Side-chain preferences of a minibinder against a Ruminococcus DUF6075 protein

A phenylalanine stands out from a helix of the target, a DUF6075 family protein from Ruminococcus. Further along that helix lie an arginine, a leucine and a lysine, and beyond them a polar loop.

The target sequence, possibly a single domain of the protein, is: MNTIFRNSQHFDRCRKTLKQMRSSDCYHTAIAYLFTLDDVCYQHFADLFDLESDAILGENALSLSWQTDTSRKTTRLAFNLWNSFEDGIYSSVDAIFNCEYAPFFWEAIKLRFPEYTKGE

The starting minibinder, 78 residues long, is: MTVKEKTIAKADEFIERIRKGAKLDMSFAFEIFLSIGRFLDHEPGKPAENARDLLDLMTEGKEGFEETLQRVKEAVSA

Computed backbone of the complex, before any changes:
């Protein structure tokens, strides 16, 4: 599988984040990939995912003042790929993928479901 | 298969792809990092620790891909 990164900074942050996580399985890889796409989620990673408890920080994260329209979509997708978390219609494909980061959102889905990405 | 055997087999697969002209880019580095790293995630002991460190050096650009894979095979075989 050929994983596309936004740029070299995204690659570097993703792999470093994975090293800090409890596992590099498909659940953790999708989290690390999405939350390192840009500065917004990355600089606030501790508000989104708790490394010690190995868990997303749920509903509270979406209302934090640093969130932008794009970072909320990124967060909703990441939380959904982690444990099926949803924020109603805002977690729908239509709501999330209407976004400049959509190509990387597709990539995160492929990372989460590697067994369904043959021929990619 | 043991973690050692899985690691060696996967490393040989990547070496073969390199020798057949695989593009040595971030995508390829990440594939190596994940595929082999997942075998090593919870494997205790110095052999696995050394292999993980070698993967880090590769992804940091400090060591070549084929050289790293050969050294990973050596590390897990120790």
């Amino acid at each position: 599988m050929n994983t596309i990164f936004r740029n070299s900074q995204h690659f570097d942050r993703c792999r470093k984040t994975l090293k800090q996580m409890r596992s590099s399985d498909c659940y953790h890889t999708a989290i690390a990939y999405l939350f390192t796409l840009d500065d917004v989620c990355y600089q606030h990673f501790a508000d989104l995912f708790d490394l010690e408890s190995d868990a997303i920080l749920g509903e509270n994260a979406l209302s934090l003042s640093w969130q932008t329209d794009t970072s909320r979509k990124t967060t909703r997708l990441a939380f959904n790929l982690w444990n099926s978390f949803e924020d109603g219609i805002y977690s729908s494909v239509d709501a999330i993928f209407n976004c400049e980061y959509a190509p990387f959102f597709w990539e995160a889905i492929k990372l989460r479901f590697p067994e369904y990405t043959k021929g990619e | 298969m043991t973690v050692k055997e899985k690691t060696i087999a996967k490393a040989d697969e990547f070496i073969e792809r390199i020798r057949k002209g695989a593009k040595l880019d971030m995508s390829f580095a990440f594939e190596i990092f994940l595929s082999i790293g997942r075998f090593l995630d919870h494997e205790p002991g110095k052999p696995a620790e050394n292999a993980r460190d070698l993967l880090d050096l590769m992804t940091e650009g400090k060591e070549g891909f084929e050289e790293t894979l050969q050294r990973v095979k050596e590390a897990v075989s120790a």

The phenylalanine is target F11, and the loop runs from M21 to D25. The binder meets this surface with its second and third helices. Each candidate is compared with the parent sequence, the best design up to that point, and substitutions always refer to the binder. All structures and changes in binding are computed predictions, and none has been measured.

The first candidate combines M to I at position 26 with E to M at position 31, and is predicted to impair binding severely. In the parent sequence, M26 rests against target S8 and F11, while E31 only grazes target M1. The candidate cannot be placed reliably on the target, and neither substitution can be singled out.

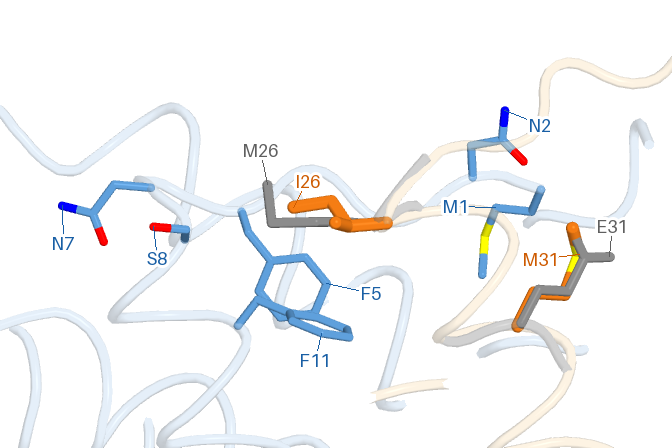
M to I at position 26 and E to M at position 31 near target M1, S8 and F11, with old side chains gray, new ones orange and target residues blue. Only one of the repeated predictions is pictured each time, with dashes for its possible hydrogen bonds; the text follows the consensus of the predictions, so the two can differ.

With S to Q at position 27 and D to Q at position 56, the binder scores far below the parent sequence. Binder S27 hydrogen bonds to target N2 and the T3 backbone, and binder D56 forms a salt bridge with target K19. Glutamine may be too long for the first role and lacks the charge for the second, though no dependable complex is available to check this.

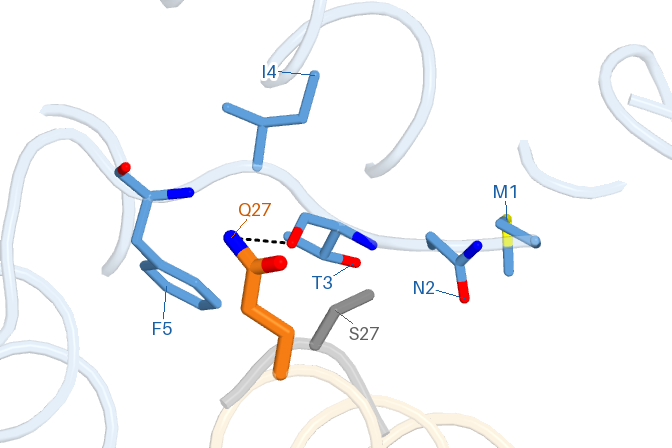
S to Q at position 27, beside target N2 and T3.

Substituting F to Y at position 30 and L to H at position 34 gives a much poorer predicted binder. Binder F30 nestles among target T3, F5, F11, C14, L18 and T29, and binder L34 also meets T29. The candidate's placement is uncertain, but both substitutions plausibly bring polar groups to a largely nonpolar patch.

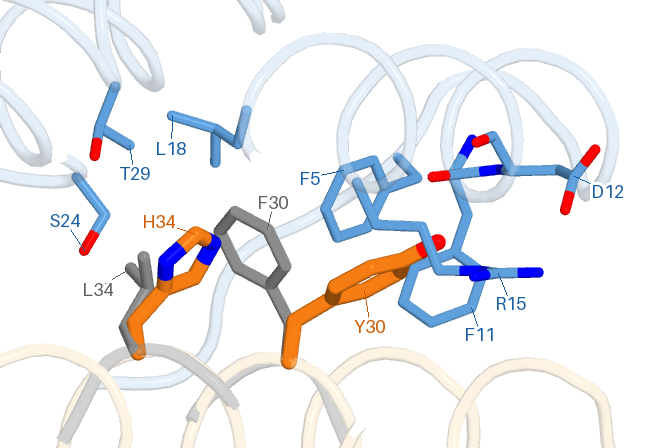
F to Y at position 30 and L to H at position 34, overlaid on the parent pose near target F11, L18 and T29.

D to Q at position 41 is predicted to impair binding. The aspartate, on the second helix, hydrogen bonds to target S23 and S24, including the S24 backbone. Of these bonds, glutamine keeps only that to the S24 side chain, and binder R38 loses its bond to target T29. A looser hold on the loop may be the cause.

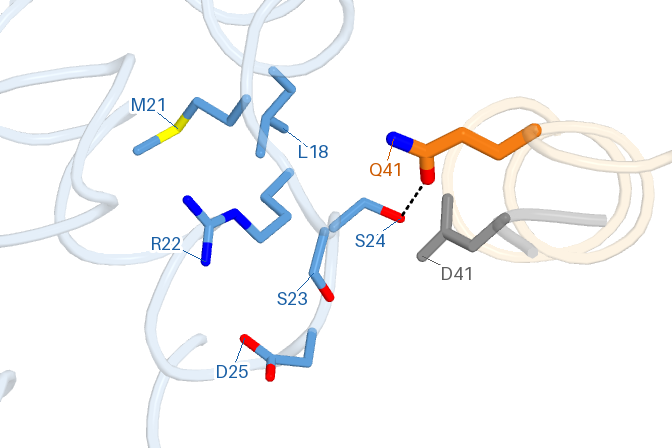
D to Q at position 41, facing target S23 and S24.

The same D to Q at position 41, joined by T to A at position 59, scores above the starting design and becomes the parent sequence. Q41 now reaches the backbone of target L18, M21 and S24. On the third helix, alanine gives up threonine's hydrogen bond to target R15 but still lies against F11 and R15. Only position 59 differs from the preceding candidate, so alanine makes the difference in this background, perhaps by letting the helices settle closer to the target.

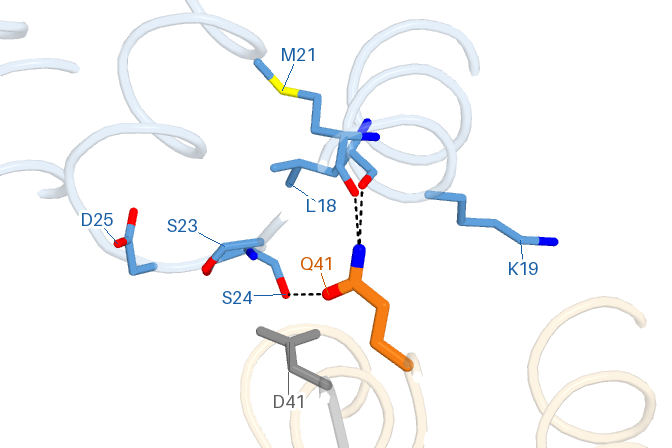
D to Q at position 41, with target L18, M21 and S24.

G to F at position 37 is predicted to improve binding and is carried forward. Glycine makes no lasting contact, whereas the ring extends from the second helix to target K19 and S24. Binder R38 regains its bond to target T29, although binder F33 and L34 lose packing against target L18 and T29, respectively. The ring probably fills vacant space, and replacing glycine may also steady the helix.

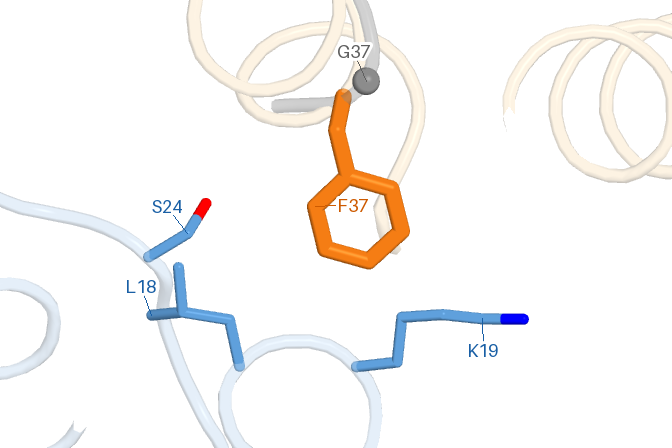
G to F at position 37, near target L18, K19 and S24.

A far poorer predicted binder results from L to S at position 34. Leucine only brushes target L18, S24 and T29, serine has no consistent contact, and the bond from binder R38 to target T29 disappears. These small changes do not explain so large a penalty. Leucine may support the helix or shield its neighbours from water.

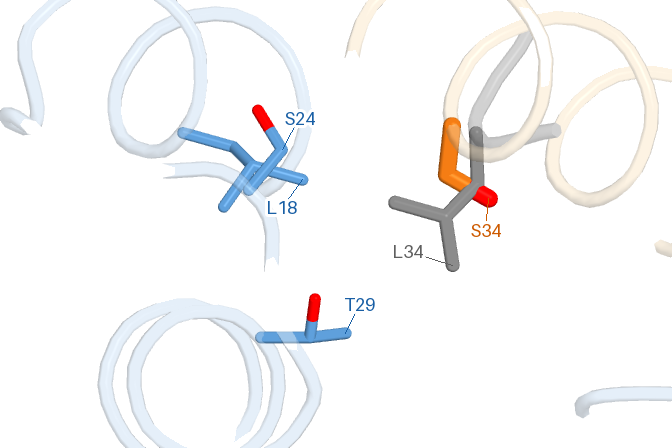
L to S at position 34, opposite target L18, S24 and T29.

Together, Q to I at position 41 and A to G at position 59 score far below the parent sequence. Isoleucine still touches target S23, but its side chain cannot hydrogen bond to the loop, and glycine scarcely reaches target F11 and R15. Binder R38 also loses contacts with target S24, D25 and T29. Either substitution could be responsible.

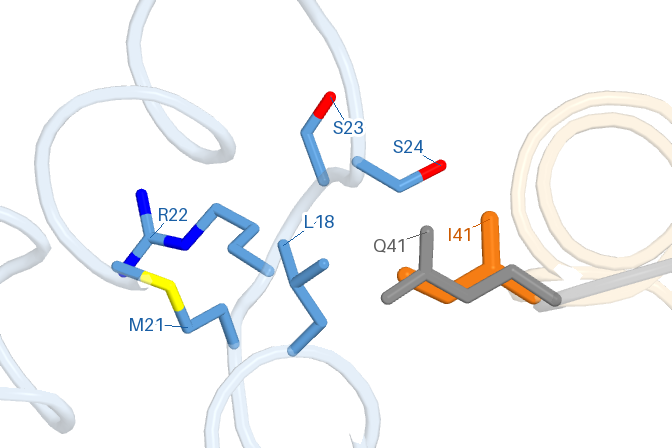
Q to I at position 41, beside target M21, S23 and S24.

The candidate with F to W at position 33 and H to N at position 42 is a better predicted binder, and both substitutions enter the parent sequence. Tryptophan, on the second helix, keeps phenylalanine's contacts with target R15 and K19 and adds L18, while binder F30 loses touch with target T29. In the binder's loop, N42 bonds to the target R22 backbone just as histidine does. The broader ring is the likelier contributor, although this pair does not separate them.

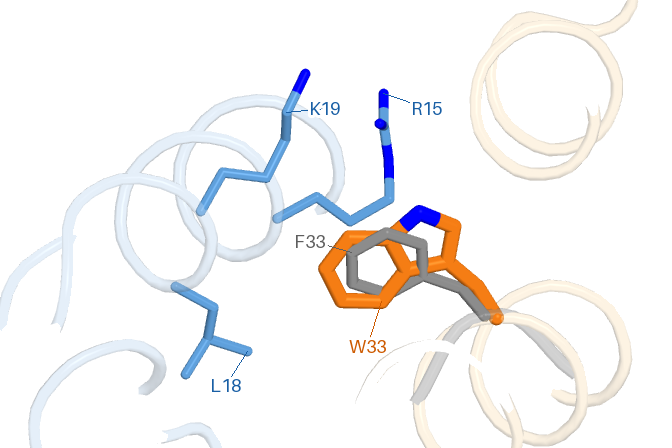
F to W at position 33, against target R15, L18 and K19.

A to I at position 29 leaves predicted binding about the same and is not retained. Isoleucine turns a glancing contact with target F11 into real packing, but binder A59 loses F11 and binder D56 loses a salt bridge to target R15. The gain and losses may cancel.

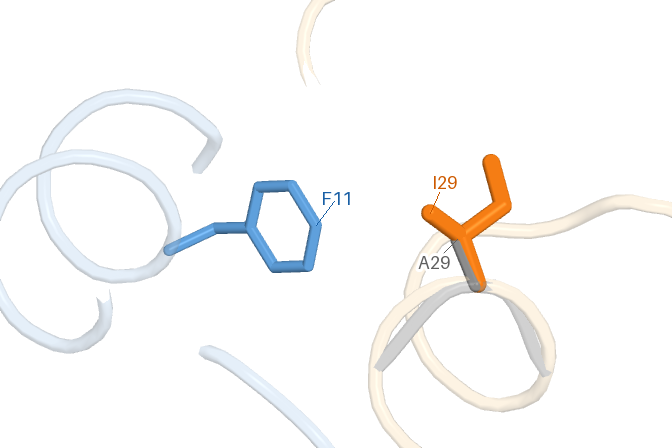
A to I at position 29, next to target F11.

F to H at position 30 makes the design far less likely to bind, by the model. Phenylalanine occupies the pocket formed by target T3, F5, F11, C14 and L18, and with histidine no reliable complex emerges. A flat ring alone seems insufficient, presumably because this one is smaller and polar.

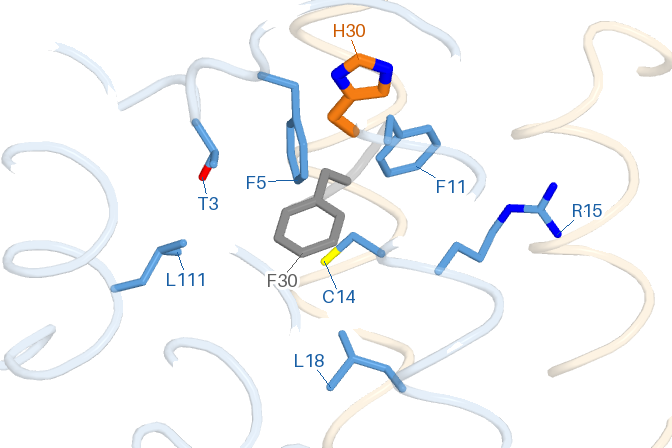
F to H at position 30, among target F5, F11, C14 and L18.

Pairing A to L at position 29 with A to E at position 59 is predicted to impair binding. Leucine gains packing against target F11, but glutamate forfeits alanine's contacts with F11 and R15, and binder D56 no longer pairs with target R15. Despite that nearby arginine, the new acid finds no steady partner and may fit poorly.

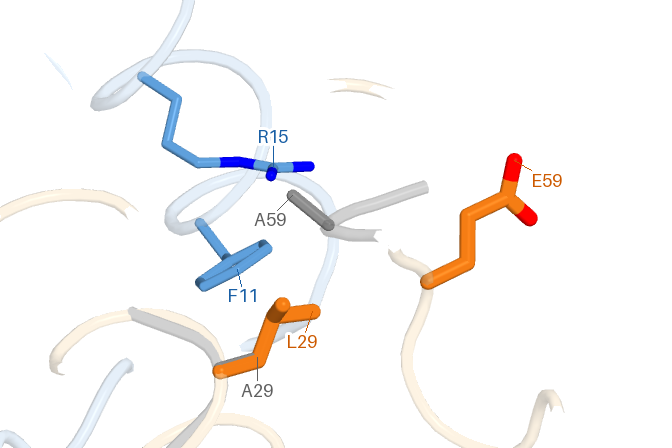
A to L at position 29 and A to E at position 59, near target F11 and R15.

Q to E at position 41 with E to W at position 60 scores below the parent sequence. E41 holds target S24 but drops the backbone bonds to L18 and M21, consistent with losing the amide's hydrogen bond donor. E60 only skims target R15, and tryptophan makes no stable contact in its place. Binder F30, N42 and D56 also lose interactions with target L18, R22 and R15, respectively.

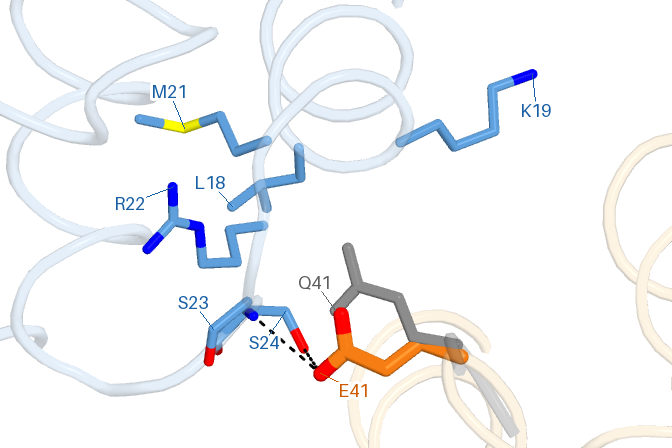
Q to E at position 41, facing target L18, M21 and S24.

W to Y at position 33 yields a poorer predicted binder. Tryptophan spans target R15, L18 and K19, whereas tyrosine covers only R15, and binder F37 and R38 lose contact with target S24 and T29, respectively. The larger ring appears better suited to the leucine and the nonpolar stems of the basic side chains.

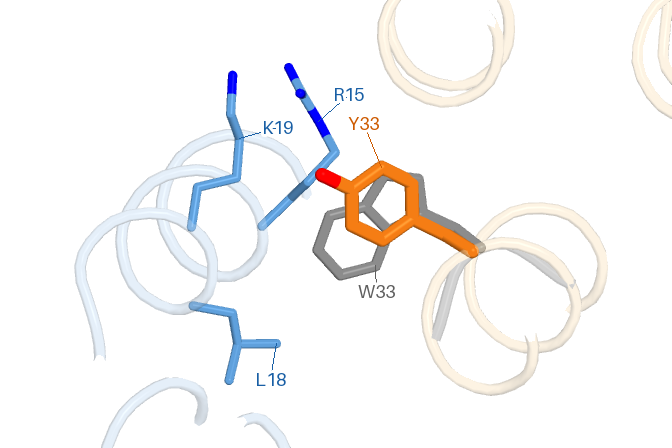
W to Y at position 33, alongside target R15, L18 and K19.

By the model, a candidate with F to V at position 30 and Q to R at position 41 is much less likely to bind. It has no trustworthy placement, so the reasons are conjectural. Valine probably underfills the pocket beside target F11, and arginine may be too long where glutamine meets the target loop.

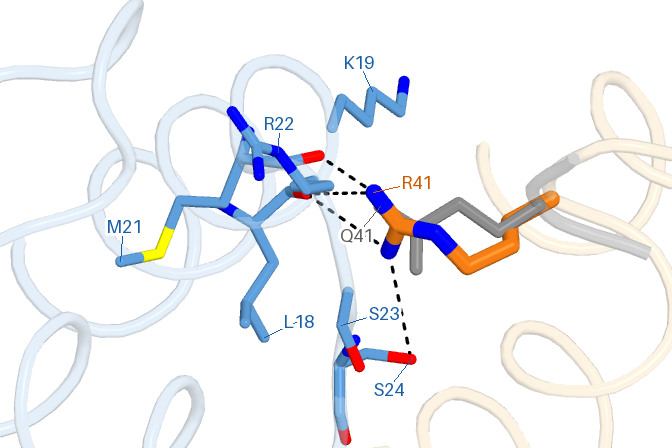
Q to R at position 41, near target M21, R22 and S24.

E to D at position 31 with Q to E at position 41 scores about level with the parent sequence, which stays in place. D31 converts a marginal contact with target M1 into a backbone hydrogen bond. E41 again loses the bonds to target L18 and M21, and binder N42 releases target R22. Either glutamate costs little or D31 compensates for it.

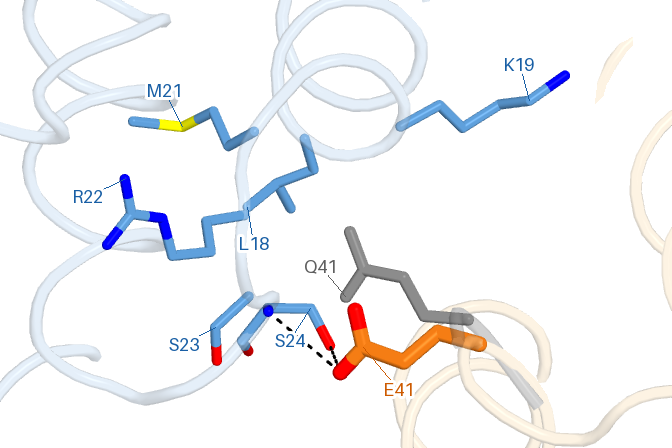
Q to E at position 41, with target L18, M21, R22 and S24.

F to D at position 30 with D to G at position 56 is predicted to impair binding greatly. No dependable complex is obtained. Aspartate would put a charge in phenylalanine's nonpolar pocket, and glycine would remove the salt bridges to target R15 and K19, so both may contribute.

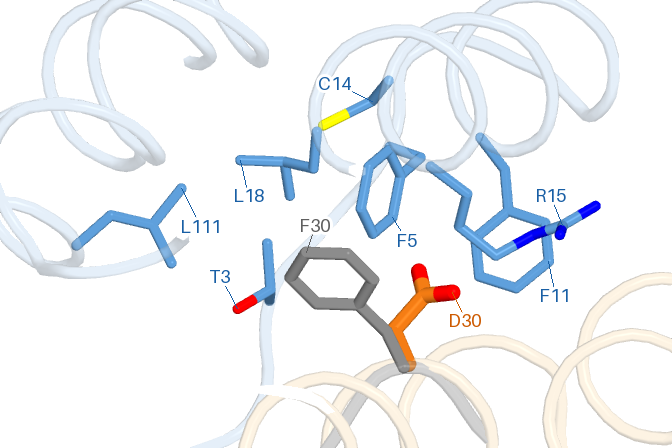
F to D at position 30, overlaid on the parent pose among target F5, F11, C14 and L18.

The best design overall carries W33, F37, Q41, N42 and A59, and scores far above the start, with a confidently modelled interface. Its sequence is: MTVKEKTIAKADEFIERIRKGAKLDMSFAFEIWLSIFRFLQNEPGKPAENARDLLDLMAEGKEGFEETLQRVKEAVSA

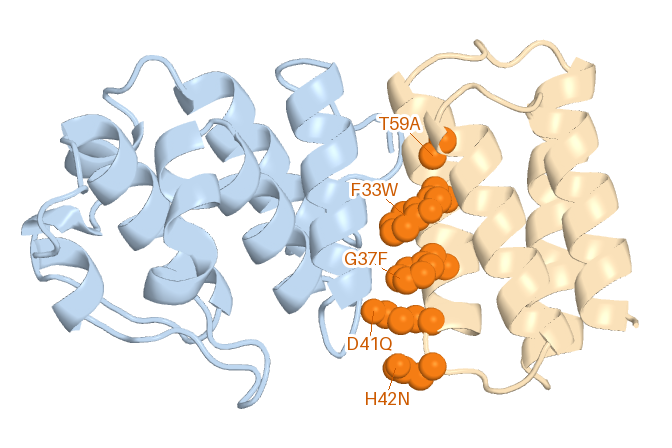
The whole final complex, with the target pale blue, the binder pale orange and side chains that differ from the start as orange spheres.

The predictions favor a binder with an aromatic face on its second helix: F30 in the pocket beside target F11, W33 across target R15, L18 and K19, and F37 against target K19 and S24. Binder R38, Q41 and N42 supply hydrogen bonds to the target loop, although the gain with glutamine appears only alongside a small alanine at position 59. Binder D56 complements target R15 and K19, and binder M26 and S27 contact the target's N-terminal region, but none of these is tested alone. Leucine is strongly preferred to serine at position 34 despite its slight contact, and extra bulk at position 29 brings no evident benefit. The predictions argue against polar or smaller residues at position 30 and tyrosine at position 33, and, with the caution due to paired substitutions, against isoleucine or arginine at 41, loss of the acid at 56, and glycine or glutamate at 59.